A leucine ends the chain of the YlxP-like protein from Planctomycetota, just beyond a sheet whose face mixes small hydrophobic side chains with polar and acidic ones. This surface is the target for a 68-residue minibinder. The structures and binding outcomes described here are computational estimates, and none has been measured.

Target sequence: MATTLGLLHLEFRIAGASSLKDKRRSVKSFKDRLAARRNVSVAEVEAQDDHRRAVVAVAMVGSDRRYVEGALQQIVNEAVAYRDMVLVEHELEWL

Starting binder: PRRRWAKGEDGDPSPEEVRILREAFLRHARAELAANGKIPLFPGEDAVQAYREALFDDFMREVRARMR

Predicted complex (target, then binder):
């Protein structure tokens, strides 16, 4: 069984957030949008104690590398366009 | 290429990364069962879950070996 697993990390800065509550709202909105539109699993994986920064991981598993890559690249584009947080770095890893 | 949050040098994904990898993997394994008929044909949902989790354990063993 050919299995392709993509793990995408998105690092954001949240300059306008003055509390963890504000940050969590922005991160949750982004995660919920992805989960609603894509067959992915999403979590905040780093910087949970820092209201100015978030690292969100997105996992997708599939049998078609091209499809998984395209879907994760579209998610990067969505992250770039997301207004509540500024994407400062991203990395796609194949496991 | 730097991956400070991916922790490849530590050999293991973080607990949160393992959780979402498991979720995505188990979802994919269920879809493979439905599409291909390659997966054992046993009726109980507990047995299907056990098979999918065994596949995930094998997968994570390979991932950890590659990350070392």
């Amino acid at each position: 069984m050919a299995t392709t697993l993509g793990l995408l990390h998105l690092e954001f800065r949240i300059a306008g957030a003055s509390s963890l509550k504000d940050k969590r709202r922005s991160v949750k909105s982004f995660k919920d949008r992805l989960a609603a539109r894509r067959n992915v699993s999403v979590a905040e994986v780093e910087a949970q104690d820092d209201h100015r920064r978030a690292v969100v991981a997105v996992a997708m598993v599939g049998s078609d590398r091209r499809y998984v890559e395209g879907a994760l690249q579209q998610i990067v584009n969505e992250a770039v366009a997301y207004r509540d947080m500024v994407l400062v770095e991203h990395e796609l890893e194949w496991l | 290429p730097r991956r400070r949050w991916a922790k490849g040098e530590d050999g293991d994904p973080s607990p949160e990364e393992v959780r979402i990898l498991r979720e995505a993997f188990l979802r994919h394994a269920r879809a493979e069962l439905a599409a291909n008929g390659k997966i054992p044909l046993f009726p109980g949902e507990d047995a299907v879950q056990a098979y999918r989790e065994a596949l995930f354990d094998d997968f994570m063993r390979e991932v950890r070996a590659r990350m070392r």

The binder's first helix lies across the sheet, with I20 against target S41 to A43 and A57 to A59. Binder L21, F59 and V63 gather around the terminal leucine, L95. Each variant applies its swaps to the parent sequence, the best binder up to that point.

The predicted change in binding for W5Y+L21M+E32Q is a decrease. Binder L21 originally rests on target L5 and L95, while W5 and E32 only graze the target. Flexible methionine may fit those leucines less well, but the variant has no reliable pose to show it.

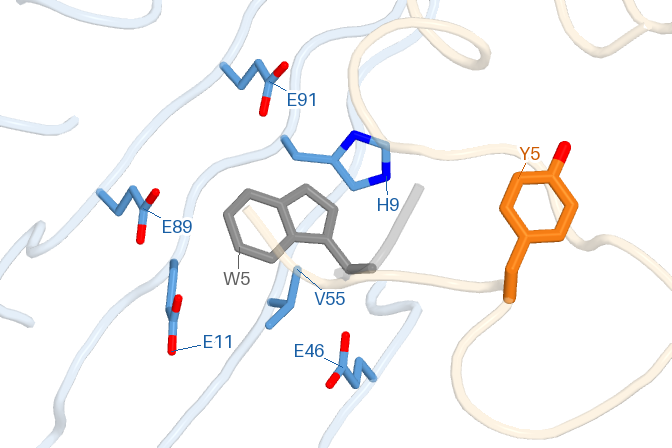
W5Y overlaid on the parent pose, with the old side chain gray, the new one orange and target residues, including H9 and E11, blue. These views use one predicted model apiece and draw its polar contacts as dashes; the description keeps to bonds found in a majority of the models.

According to the prediction, R2N+E17M+A24R makes the binder worse at holding the target. Methionine cannot reproduce the hydrogen bond from binder E17 to target H9, and arginine brings bulk and charge where alanine meets target A59 and V61. Either could explain why no clear pose emerges.

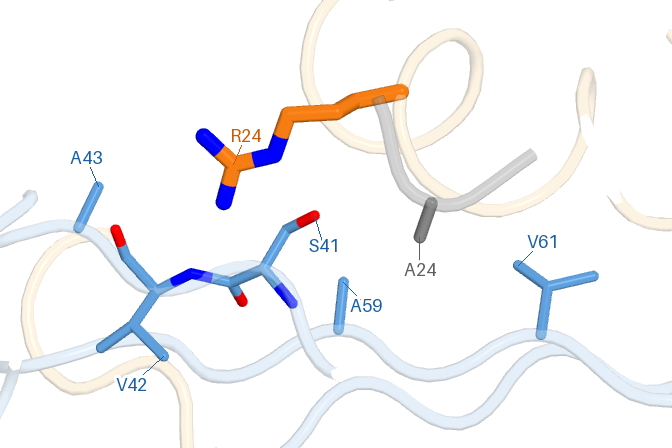
A24R overlaid on the parent pose near target S41, A59 and V61.

The computed verdict on E17P+R27K+R66K is reduced binding. The replaced residues all form hydrogen bonds: E17 to target H9, R27 to target N39 and S41, and R66 to the backbone of target L95. The new contacts are uncertain, but lysine lacks arginine's broad donor group, and proline offers no polar side chain.

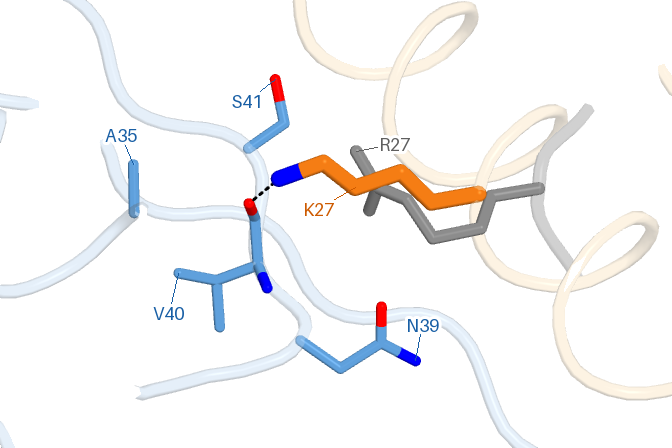
R27K beside target N39, V40 and S41.

For R3Y+A24V+F25I, modelled binding falls. Tyrosine cannot keep the salt bridge between binder R3 and target E91, and valine may crowd target A59 and V61. Binder F25 only brushes that V61 beforehand, and without a dependable pose the cause stays open.

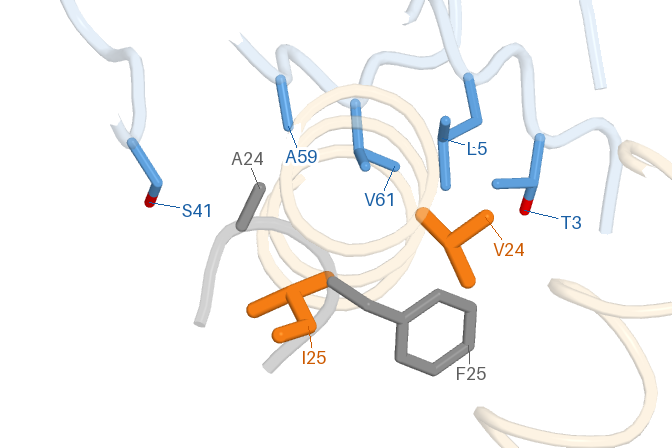
F25I and A24V overlaid on the parent pose near target L5, A59 and V61.

R4H+W5R+E32K is predicted to loosen the binder's hold. In the parent, W5 skims target H9, E32 skims target S63 and R4 has no lasting partner. Such faint contacts do not explain the loss.

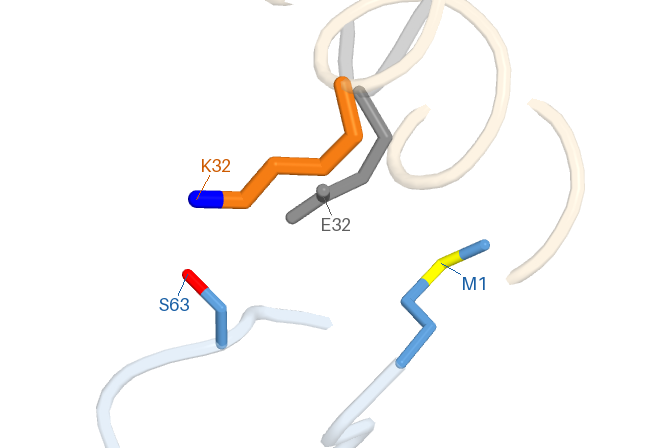
E32K overlaid on the parent pose near target M1 and S63.

The verdict on P1Y+R2H+R4E is weaker predicted binding. Binder P1 and R2 hardly reach target E91, and the variant cannot be placed with confidence. Reducing the positive charge of this loop may suit the acidic edge of the sheet poorly.

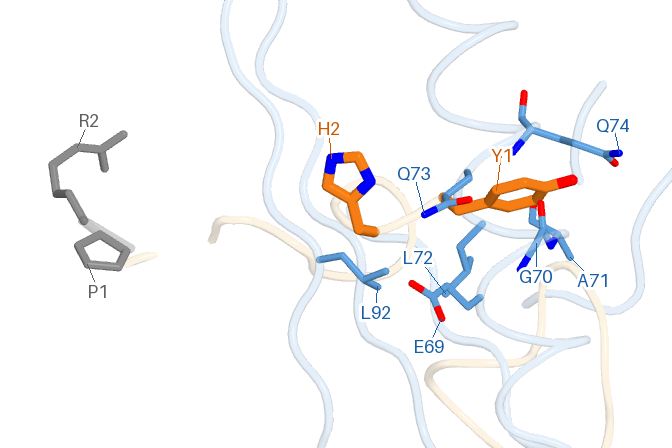
P1Y and R2H overlaid on the parent pose, with target E69, Q73 and L92.

With I20V+L21T+M67Y, expected binding decreases. Valine shortens binder I20 at the middle of the sheet, and threonine puts a hydroxyl where L21 meets target L5 and L95. Binder M67 has no regular contact, so poorer hydrophobic packing is a plausible cause, though the new pose is unresolved.

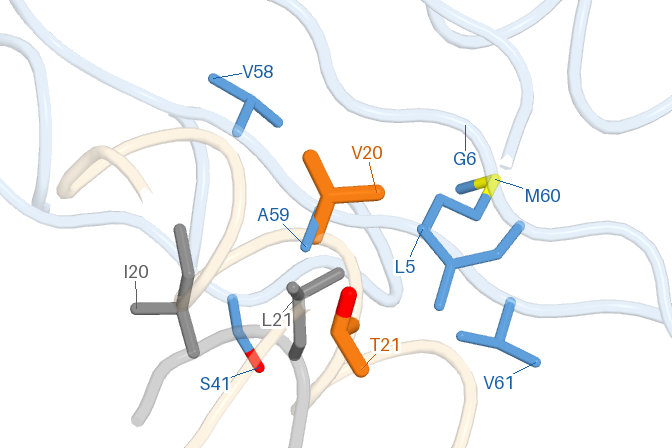
I20V and L21T overlaid on the parent pose near target L5, S41 and A59.

The prediction has A6R+E23H+V63A holding the target less well. Originally, binder A6 grazes target E93, E23 hydrogen-bonds to target S41 and V63 leans on target L95. The swaps may disturb that bond and leave the leucine less covered, but no trustworthy pose confirms this.

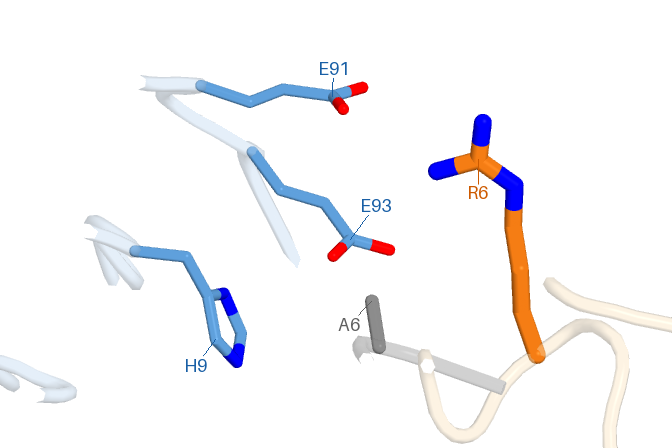
A6R overlaid on the parent pose near target H9, E91 and E93.

The modelled verdict on R3Y+R27Y+E32K is reduced binding. Tyrosines replace the arginines that reach target E91, N39 and S41. Their own placement is unclear, but losing those polar links probably matters more than altering the marginal binder E32.

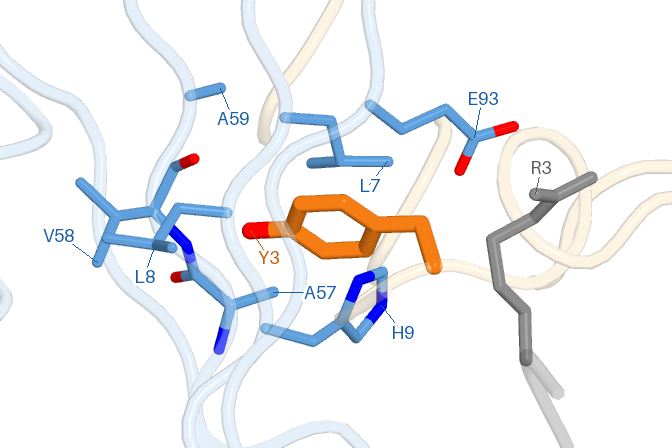
R3Y overlaid on the parent pose, with target L7, H9 and E93.

Predicted binding also drops for R4E+A24L+F59W. Larger side chains arrive where binder A24 meets target A59 and V61, and where F59 meets target L5 and L95. Crowding or the loop's charge reversal could be responsible. Arginine, valine and leucine at binder position 24 all accompany losses, suggesting limited room, though none is tested alone.

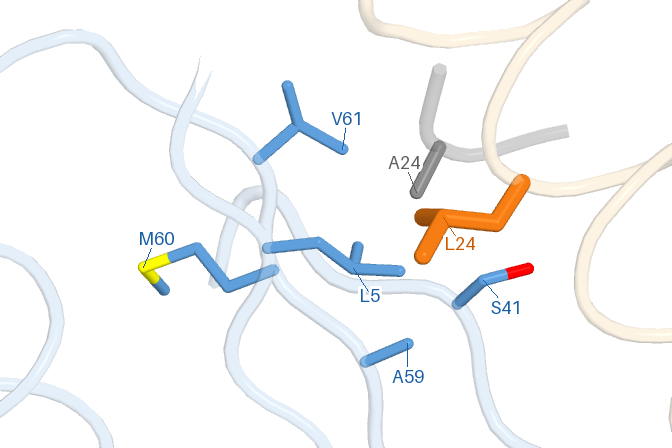
A24L beside target S41, A59 and V61.

According to the prediction, W5T+E16S+R66I weakens the binder's grip. Binder W5 and E16 touch the target only lightly, whereas R66 donates a hydrogen bond to the backbone of target L95. Isoleucine's side chain cannot do so, which may contribute to the lack of a settled pose.

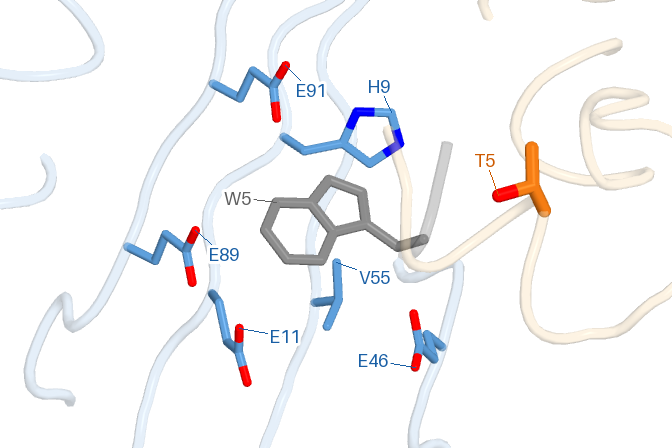
W5T overlaid on the parent pose near target H9, E11 and V55.

For W5Y+L21I+E45D, the computed verdict is poorer binding, so the starting binder remains the parent sequence. Binder W5 has little contact and E45 no steady one. Isoleucine branches closer to the backbone than leucine and may fit target L5 and L95 less well, although its placement is unknown.

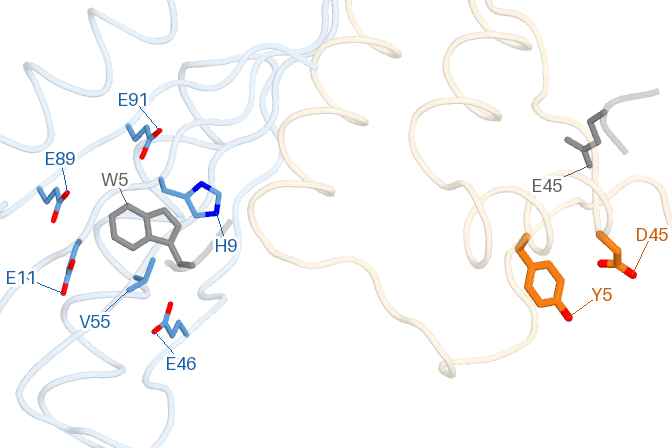
W5Y and E45D overlaid on the parent pose, with target H9, E11 and E91.

The predicted change for P1R+A6G+P13F is an increase in binding, and this variant becomes the parent sequence. Binder P13 has no stable contact, but the phenylalanine replacing it reaches target L95. Binder positions 1 and 6 give up faint contacts with target E91 and E93, while the unchanged R4 gains a salt bridge to target E89. Both the extra nonpolar cover on the leucine and the new charge pair plausibly help, though no swap can be credited alone.

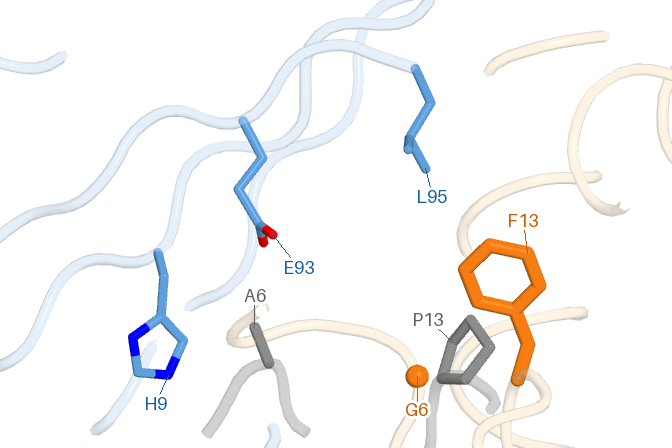
P13F and A6G with target H9, E93 and L95.

According to the prediction, W5Y+E16P+H28F makes the binder far better at holding the target, and all three swaps are carried forward. Where tryptophan only brushes target H9, tyrosine lies against target H9, E11, V55 and E91 and hydrogen-bonds to E11. A ring tipped with a hydroxyl seems well suited to this partly polar patch.

Binder P16 settles onto target V45, replacing a glutamate that hovers by that valine and the like-charged target E44. Binder F28 keeps histidine's contacts with target V61, G62 and S63 and extends to M1 and T3. The backbone of binder A24 also gains a hydrogen bond to target S41. W5Y appears earlier in two losing variants, both with L21 swapped, so any benefit from it may depend on the surrounding sequence.

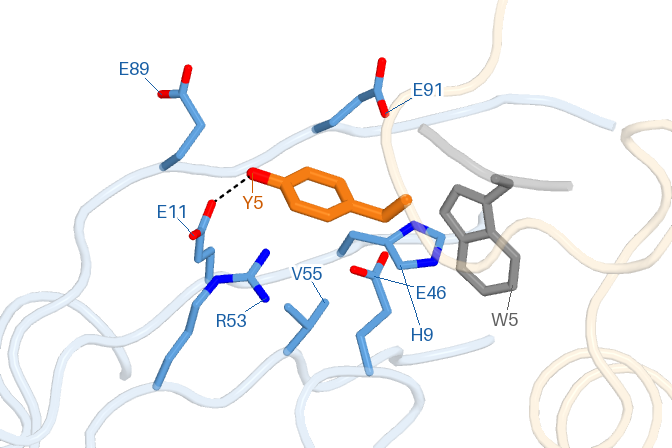
W5Y, with the old binder overlaid on the new pose, near target H9, E11, V55 and E91.

The computed verdict on R2P+E45D+F59L is greatly reduced binding. Of the replaced residues, only F59 steadily engages the target, at L5 and L95. Leucine may be too small to fill the ring's place, though the variant yields no credible pose.

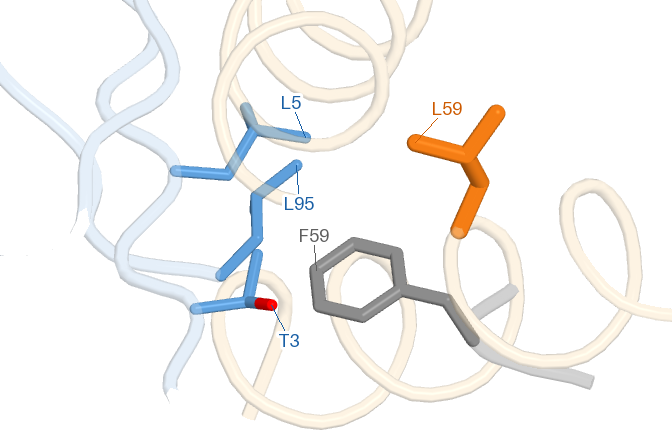
F59L overlaid on the parent pose near target T3, L5 and L95.

For N36G+K38L+F59L, the predicted change in binding is a large decrease. Binder N36 and K38 have no persistent target partners, although swapping them could disturb the fold. A second heavy loss involving F59L strengthens the inference that target L5 and L95 favor the aromatic ring, without isolating it.

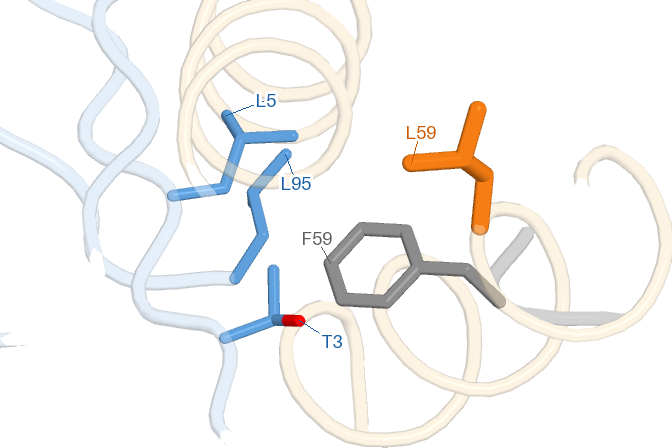
F59L from this variant overlaid on the parent pose beside target T3, L5 and L95.

G6A+K7P+P16E is predicted to leave the binder far worse at holding the target. In the current parent, the backbone of G6 hydrogen-bonds to target E46, P16 rests on target V45 and K7 has no steady contact. Alanine and proline may restrict the backbone shape behind that bond, while the restored glutamate may forfeit the packing on valine. The resulting geometry is uncertain.

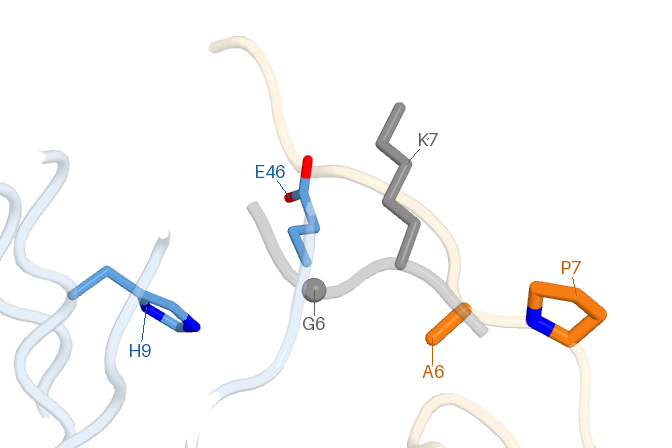
G6A and K7P overlaid on the parent pose near target H9 and E46.

The verdict on Y5D+I20E+R66S is much weaker predicted binding. Aspartate replaces a ring lying beside target E11 and E91, glutamate brings charge to the nonpolar patch at target A43, A57 and A59, and serine is probably too short to reach the backbone of target L95. Any of these could account for the absence of a convincing pose.

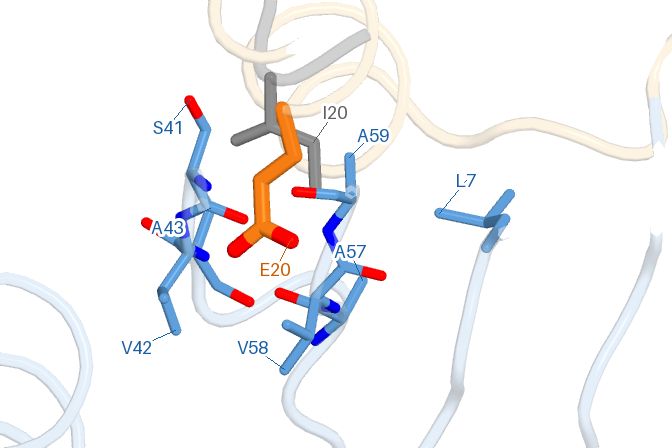
I20E overlaid on the parent pose near target A43, A57 and A59.

The best design overall carries P1R+A6G+P13F and W5Y+E16P+H28F. Its interface is modelled with confidence, and its predicted binding is far better than that of the start.

Final binder: RRRRYGKGEDGDFSPPEVRILREAFLRFARAELAANGKIPLFPGEDAVQAYREALFDDFMREVRARMR

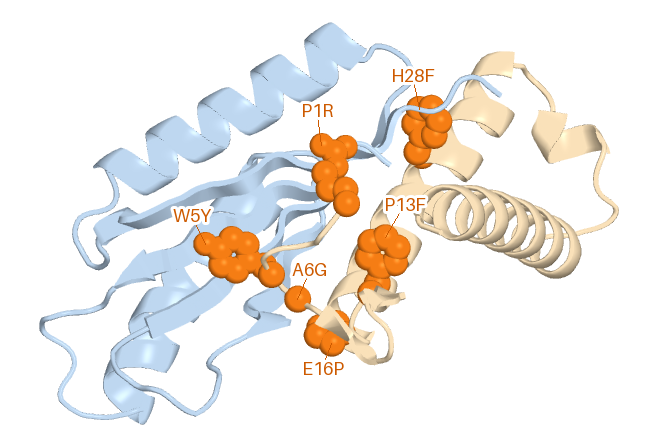
The final complex, with the target pale blue, the binder pale orange and side chains that differ from the start as orange spheres.

The predictions favor a binder with a closely fitted hydrophobic center: I20 on the sheet, a small A24 against target A59, and L21, F13, F59 and V63 around target L95. At the margins, they favor Y5 bonding to target E11, a flexible G6 by target E46, P16 on target V45, and F28 spanning target V61 and the start of the target chain. Polar links complete the fit, with binder R3 and R4 pairing with target E93 and E89, E17 bonding to target H9, R27 to target N39 and S41, and R66 to the backbone of target L95.

Because the swaps come in groups, the cautions are inferences. The predictions argue against enlarging binder A24, shrinking F59, reshaping or adding polarity to I20 and L21, placing acidic residues in the opening loop, and giving up the arginines that bond to the target.